Substitutions in a minibinder against a Lampropedia aestuarii OB-fold protein

The target was an OB-fold domain-containing protein from Lampropedia aestuarii.

Target sequence: MTNPPSSIHPVPALTQPYEEGLQAGVVRYQVCNCCGQAQTLARYACFACQATTLQWQDACGLGTVRAVTEVIRAPSEEFKALAPYTLVLVELQEGFRLMAHGQAGVRIGQRVQCTFFTLAGRTLLQCIAHDSA

Starting binder sequence: GPARRRRRLSAAQLDRFWRQMRKLGVKVTPELKEDMADLLEEWAAENPPDFFPAAAEDEDASDSEVDAFIDEALQEILIDFFPPQ

Predicted structure:
């Protein structure tokens, strides 16, 4: 919020480091300095031990598919050309899970790596097969 | 796996999450439900709504309060799959 005349500036969106990471080609996540818990989605505190000292780190980009699904009906015209598209729930090797786009045909249990693409002015995450095992 | 951790969201509240995900066009499968419920619980741990704990007689706080929490959680979890506001 850069409107100084009238309001207390909000804290910048907690997701900003994650979004900037995607633009730089990296998945960023939080690690608790107290207990070592890795977590996705920006938060004020560790979900495991409630400590508030969290550090952003870069993930290596490797993980395992935990769930696969589809979006059959596009939510907007810009996504319409993609539909149906694959979503995955992936657990990255650092020990946190996130939702991402997925390469068609990926399966539960498959090793994947993060790639990035641009759609509608946003950089988005896509998981693709790692070493095509 | 089996439900070894105690979830604070009730089955009825989780059913509302699945319905909202389907409205967004997501096919909800059994495998997705297990891991998604864990993510929702992790999200709720930071911002517990007033309908927590799920014990007691007021578990069904107003539908609008539950829906607002679900919408906020889904926007944060699914931000990369839907257009910006």
């Amino acid at each position: 919020m850069t409107n100084p005349p009238s309001s207390i500036h909000p804290v910048p969106a907690l997701t900003q480091p994650y979004e900037e990471g995607l633009q730089a080609g990296v998945v960023r996540y939080q690690v608790c300095n107290c207990c070592g818990q890795a977590q996705t989605l920006a938060r004020y505190a560790c979900f495991a031990c409630q400590a508030t000292t969290l550090q952003w780190q870069d993930a290596c980009g490797l993980g395992t598919v935990r769930a696969v699904t589809e979006v059959i009906r596009a939510p907007s015209e810009e996504f319409k050309a993609l539909a149906p598209y694959t979503l995955v729930l992936v657990e990255l090797q650092e020990g946190f899970r996130l939702m991402a786009h997925g390469q068609a045909g990926v399966r539960i249990g498959q090793r994947v790596q993060c790639t990035f693409f641009t759609l509608a002015g946003r950089t988005l995450l896509q998981c693709i097969a790692h070493d095509s095992a | 796996g089996p439900a070894r951790r105690r979830r604070r969201l009730s089955a009825a509240q989780l059913d509302r999450f699945w319905r909202q995900m389907r409205k967004l066009g997501v096919k909800v499968t059994p495998e997705l439900k297990e891991d998604m419920a864990d993510l929702l619980e992790e999200w709720a741990a930071e911002n517990p709504p007033d309908f927590f704990p799920a014990a007691a007689e007021d578990e069904d706080a107003s539908d609008s309060e539950v829906d607002a929490f679900i919408d906020e959680a889904l926007q944060e979890i699914l931000i990369d799959f839907f257009p910006p506001q």

All structures and binding effects described here were inferred by computation, not measured.

The first step put aspartate in place of both Gly25 and Trp43 of the binder. Prediction placed the variant below the parent sequence, the best design so far, which was kept. Gly25, in a loop, had formed a backbone hydrogen bond with target Ile72, while Trp43, in helix 2, had grazed target Leu41, Ala42 and Arg43. The variant could not be positioned reliably, so its contacts offered no explanation.

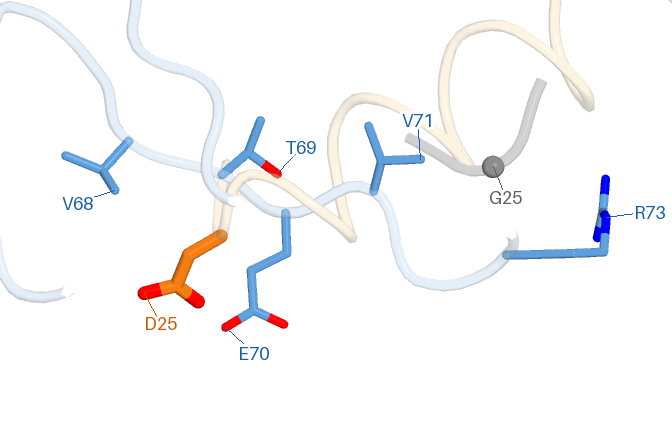
Aspartate in place of Gly25, overlaid on the parent pose near target Glu70, Val71 and Arg73, with the old side chain gray, the new one orange and target residues blue. Dashes in these pictures mark polar contacts in a single prediction; some don't hold up in repeat predictions, and the text doesn't count them.

The next step put glutamine in place of Leu24, methionine in place of Leu32 and valine in place of Ile79. Swapped into the parent sequence, these impaired predicted binding and were dropped. Leu32 had rested against target Ala67 and Thr69, but with the variant's placement uncertain, no single substitution could be blamed.

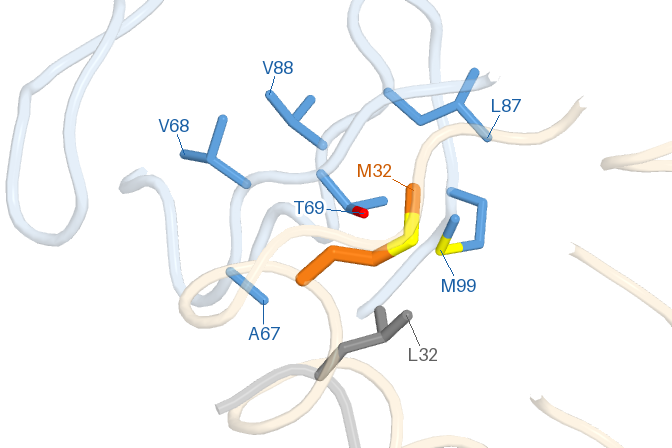
Methionine in place of Leu32, overlaid on the parent pose near target Ala67, Thr69 and Met99.

Serine in place of Glu46 and tyrosine in place of Phe82 produced far tighter predicted binding than the parent sequence, and both were carried forward. At the end of helix 2, Glu46 had leaned on target Arg43, Tyr44 and Ala45, bonding to the Ala45 backbone. Ser46 made backbone-to-backbone hydrogen bonds with target Tyr44 and Ala45 and touched Phe47, while its binder neighbours gained contacts along the same loop. Tyr82 lost the phenylalanine's contact with target Pro75. A smaller residue at 46 may have let the backbones meet, although its effect was not isolated.

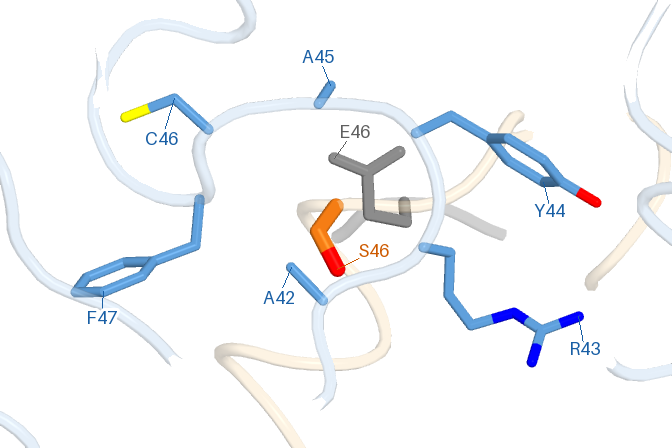
Serine in place of Glu46, beside target Tyr44, Ala45 and Phe47.

With tyrosine in place of Ser46, aspartate in place of Asn47 and isoleucine in place of Phe81, modelled binding was weaker, and the parent sequence stood. Tyr46 touched target Arg43 but lost the serine's backbone bonds, perhaps because of its bulk. Asp47 gave up a hydrogen bond to target Arg43, and Ile81 kept target Leu87 and His101 while losing Met99 and Ala100.

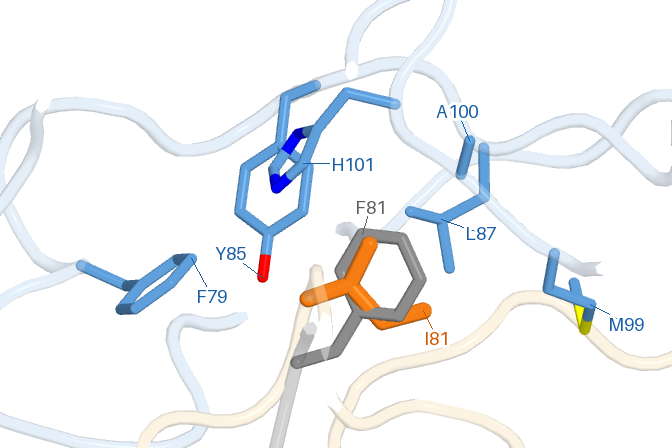
Isoleucine in place of Phe81, among target Leu87, Met99, Ala100 and His101.

The variant with leucine in place of Ser46 and tyrosine in place of Phe52 was a weaker predicted binder than the parent sequence and was discarded. Leu46 spread over the target loop, but the backbone bond to target Ala45 disappeared, as did contacts made by neighbouring binder residues. Position 52 had no lasting contact in either form, which suggested that position 46 needed to stay small.

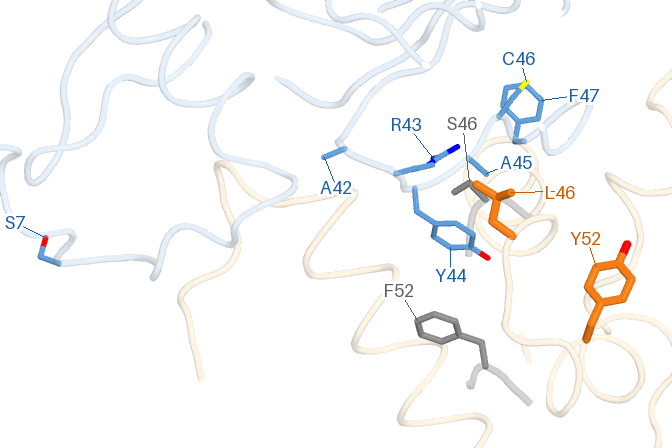
Leucine in place of Ser46 and tyrosine in place of Phe52, with target Arg43, Tyr44, Ala45 and Phe47.

Lysine in place of Glu31, tyrosine in place of Leu32 and serine in place of Asp80 were computed to rank below the parent sequence and were not kept. Ser80, in the binder's tail, retained a hydrogen bond to target Tyr18 and added backbone pairing with Leu125. Lys31 still met target Ile108, but Tyr32 lost target Ala67, and binder Val26 and Asn47 also lost contacts. These losses may have outweighed the gain in the tail.

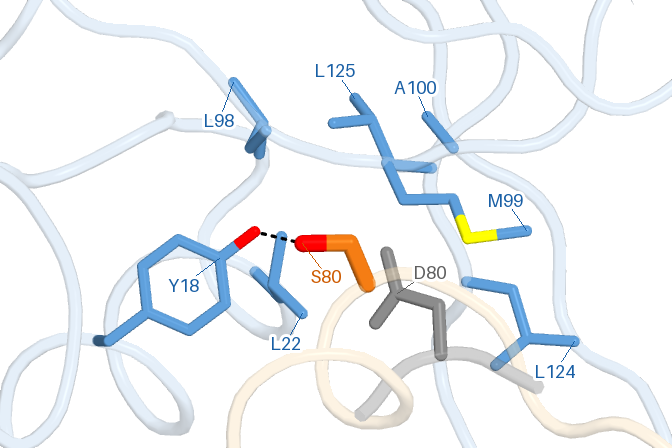
Serine in place of Asp80, near target Tyr18, Leu124 and Leu125.

Introduced into the parent sequence, glutamate in place of Asp35, asparagine in place of Asp80 and isoleucine in place of Phe81 boosted predicted binding, and all were adopted. Glu35 preserved the salt bridges to target Arg66 and Arg97. Asn80 kept the bond to target Tyr18 and added hydrogen bonds to the backbones of Met99 and Leu125. Unlike aspartate, asparagine can donate a side-chain hydrogen bond, which plausibly suited these strands. Ile81 held the phenylalanine's contacts this time and bonded through its backbone to target His101, so its earlier poor showing may have reflected the accompanying substitutions.

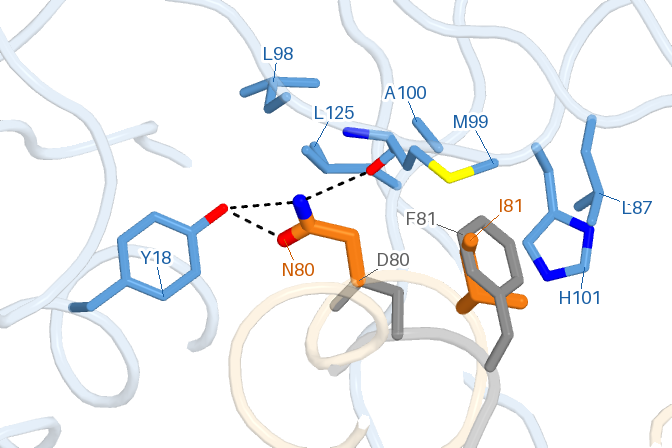
Asparagine in place of Asp80 and isoleucine in place of Phe81, with target Tyr18, Met99, His101 and Leu125.

Glutamine in place of Glu76, arginine in place of Ile79 and arginine in place of Pro83 gave tighter computed binding, and this variant became the parent sequence. In helix 3, Glu76 had lain against target Leu41; Gln76 also reached Thr15 and Ala42 and hydrogen-bonded to the Ala42 backbone. Arg79 only brushed the target where isoleucine had fitted against Tyr18, Glu19 and Leu41, and Arg83 kept the contact with target Arg122. The new amide was a plausible source of the gain, but was not tested alone.

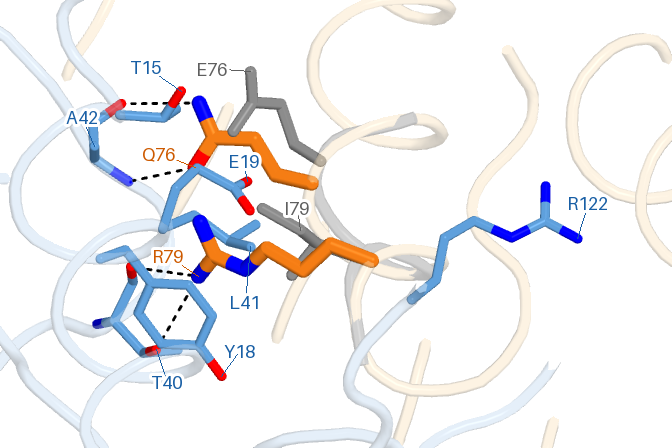
Arginine in place of Ile79 and glutamine in place of Glu76, near target Thr15, Tyr18, Leu41 and Ala42.

With tyrosine in place of Leu32 and leucine in place of Trp43, expected binding was weaker than for the parent sequence, and neither was retained. Leu43 preserved the contacts with target Leu41 and Arg43. Tyr32 again lost target Ala67, and binder Glu31 parted from target Ala67 and Ile108. Both variants with this tyrosine had fared worse, suggesting that the ring fitted less well than leucine.

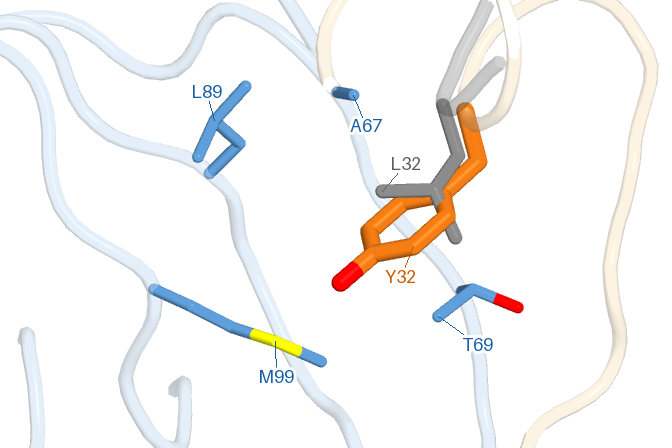
Tyrosine in place of Leu32, facing target Ala67, Thr69, Leu89 and Met99.

A variant with glutamine in place of Arg7, tyrosine in place of Trp43 and glycine in place of Asp58 was predicted to bind about as well as the parent sequence, which stayed. Loop positions 7 and 58 had no persistent target partner, and Tyr43 covered target Leu41 and Arg43 as tryptophan had.

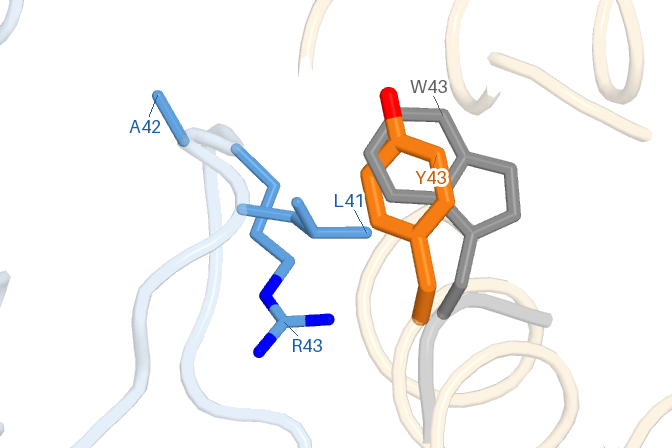
Tyrosine in place of Trp43, beside target Leu41, Ala42 and Arg43.

Another step combined tyrosine in place of Trp43, glutamate in place of Asn47 and isoleucine in place of Leu74. Modelling put it roughly level with the parent sequence, and it was set aside. Tyr43 added a backbone hydrogen bond to target Arg43, while binder Met21 lost target Met99. Glu47 merely skimmed target Gln50, and position 74 remained out of regular contact.

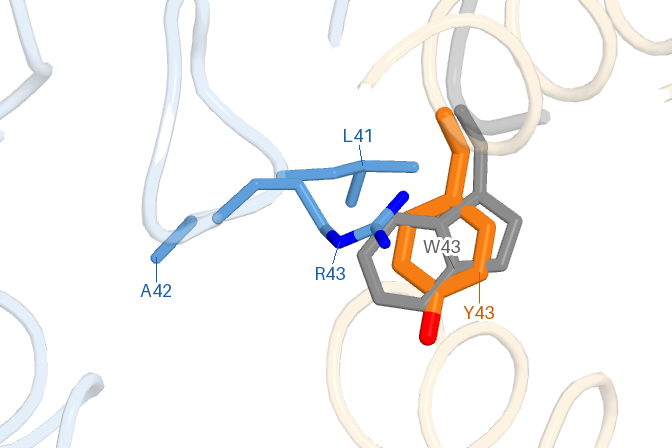
Tyrosine in place of Trp43, with target Leu41 through Arg43.

Swapping in arginine in place of Gln20, glutamate in place of Asn47 and valine in place of Asp50 scarcely altered predicted binding, so the parent sequence remained. Positions 20 and 50 did not engage the target consistently, and position 47 made only glancing contact before and after.

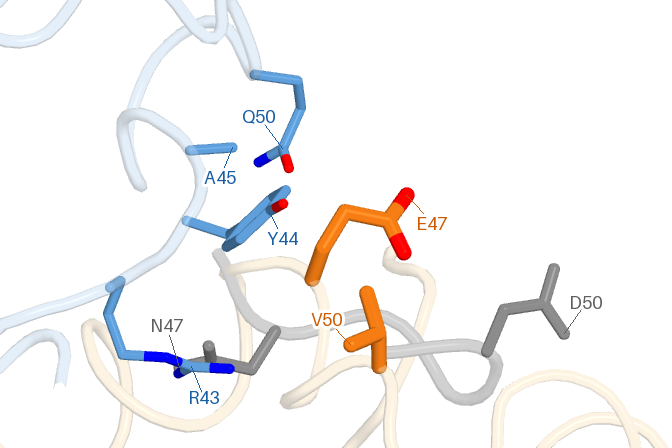
Glutamate in place of Asn47 and valine in place of Asp50, with target Arg43, Ala45 and Gln50.

Tyrosine in place of Trp43, glutamate in place of Asn47 and leucine in place of Ala61 produced computed binding comparable to that of the parent sequence and were not adopted. Tyr43 again stood in for tryptophan, Glu47 grazed target Arg43 as asparagine had, and Leu61 found no stable partner on the target.

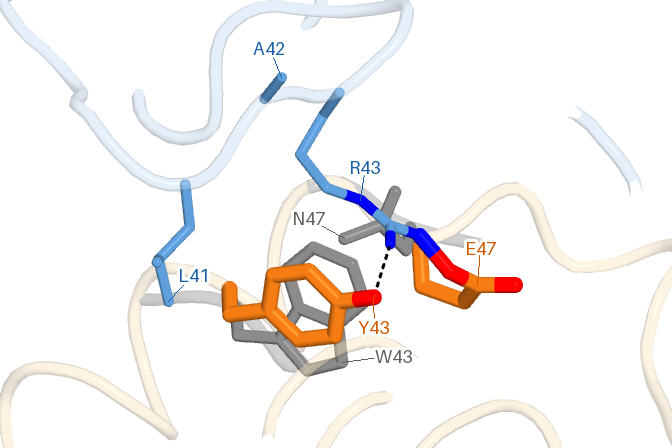
Tyrosine in place of Trp43 and glutamate in place of Asn47, near target Leu41 and Arg43.

With aspartate in place of Glu42, valine in place of Asn80 and leucine in place of Pro84, predicted binding was far weaker, and the parent sequence was kept. Asp42 maintained the salt bridge to target Arg97, and Leu84 hardly reached target Arg122. Val80 still touched target Tyr18 but lost the hydrogen bonds to Tyr18, Met99 and Leu125. Valine has no polar side-chain group, and losing this network was the likeliest cause, though not an isolated one.

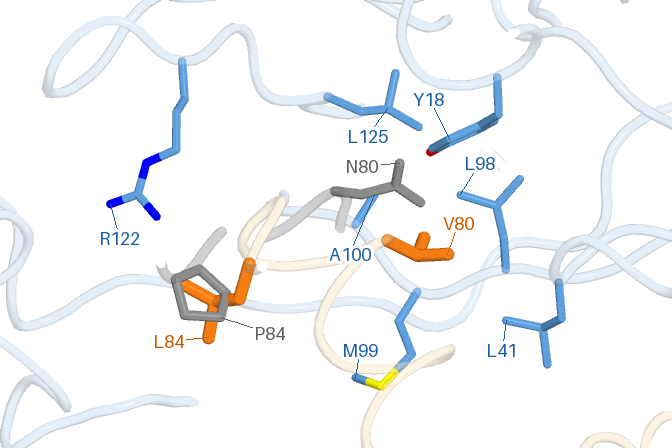
Valine in place of Asn80 and leucine in place of Pro84, with target Tyr18, Met99, Arg122 and Leu125.

Glutamate in place of Asn47 and aspartate in place of Ala54 made a binder predicted to be about as effective as the parent sequence, which it did not replace. Binder Glu47 and Glu72 both gained salt bridges to target Arg43, while position 54 stayed unengaged. The bridges brought no evident benefit, perhaps because surface charges are already well satisfied by water.

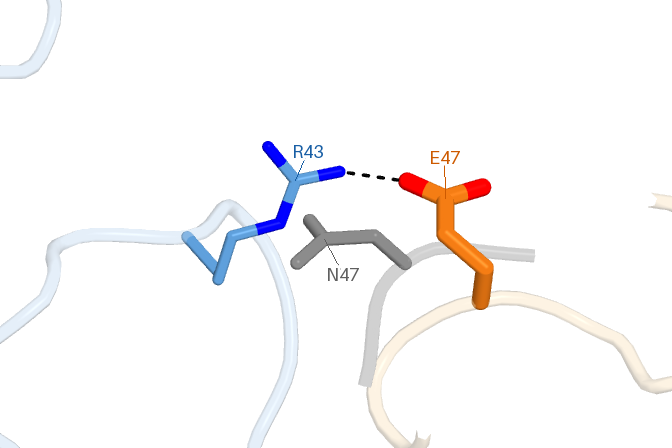
Glutamate in place of Asn47, beside target Arg43.

Isoleucine in place of Val26, with leucine in place of both Ile77 and Ile81, ranked below the parent sequence in prediction and was dropped. Positions 26 and 81 kept their contacts. Ile77, in helix 3, had nestled against target Leu41 and Met99, whereas Leu77 only brushed Met99. Since these side chains are the same size, their branching may have mattered.

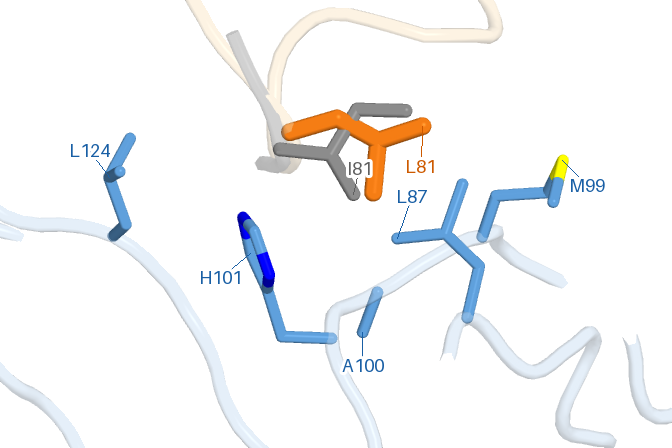
Leucine in place of Ile81, among target Leu87, Met99, Ala100 and His101.

Added to the parent sequence, tyrosine in place of Trp43, glutamate in place of Asn47 and serine in place of Glu72 left modelled binding about the same and were not carried forward. Tyr43 kept the tryptophan's partners. Glu47 and Ser72 formed hydrogen bonds with Ser7, near the target's amino terminus, without apparent advantage.

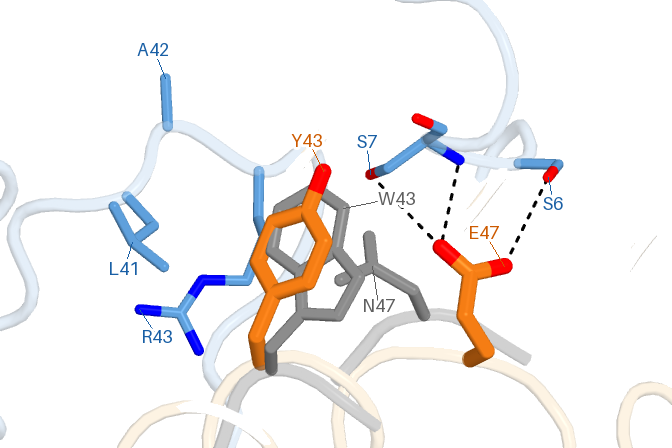
Tyrosine in place of Trp43 and glutamate in place of Asn47, with target Ser7, Leu41 and Arg43.

Arginine in place of Met36, phenylalanine in place of Trp43 and isoleucine in place of Gln76 produced far looser predicted binding than the parent sequence and were rejected. Met36 had sat against target Leu89, which Arg36 only grazed. Phe43 lost target Leu41, and Ile76 lost target Thr15 and Ala42, including the hydrogen bond. A charge beside a hydrophobic surface, a smaller ring and a missing amide could each have contributed.

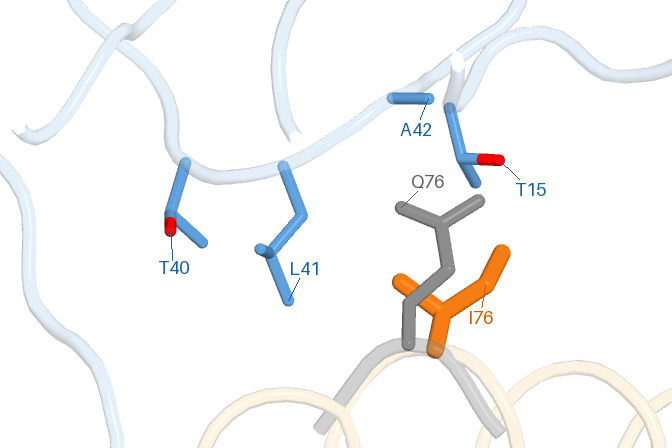
Isoleucine in place of Gln76, near target Thr15, Leu41 and Ala42.

The best design overall carried Glu35, Ser46, Gln76, Arg79, Asn80, Ile81, Tyr82 and Arg83. It was predicted to bind far better than the starting design, with a confidently modelled interface.

Final binder sequence: GPARRRRRLSAAQLDRFWRQMRKLGVKVTPELKEEMADLLEEWAASNPPDFFPAAAEDEDASDSEVDAFIDEALQQILRNIYRPQ

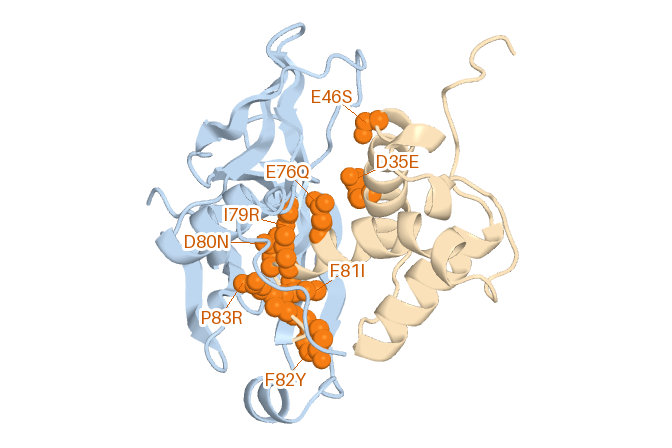
The final complex, with the target pale blue, the binder pale orange and side chains that differ from the start as orange spheres.

The predictions favored a binder that hydrogen-bonded to the target's backbone at several sites. That meant a small serine at 46 against the target loop from Arg43 to Phe47, glutamine at 76 reaching target Ala42, and asparagine at 80 linking target Tyr18, Met99 and Leu125. The backbone of binder Lys27 also bonded to target Thr69 and Glu70. Because substitutions came in groups, these individual preferences remained inferences.

The favored design also covered target Leu41, Ala67, Leu87, Leu89 and Met99 with the hydrophobic binder residues Leu32, Met36, Ile77 and Ile81, and met target Arg97 with acidic side chains at 35, 38 and 42. Either tryptophan or tyrosine served at 43, while extra polar contacts from 47 and 72 offered little. The predictions favored avoiding larger side chains at 46, tyrosine at 32, arginine at 36, leucine at 77, and hydrophobic replacements for the amides at 76 and 80.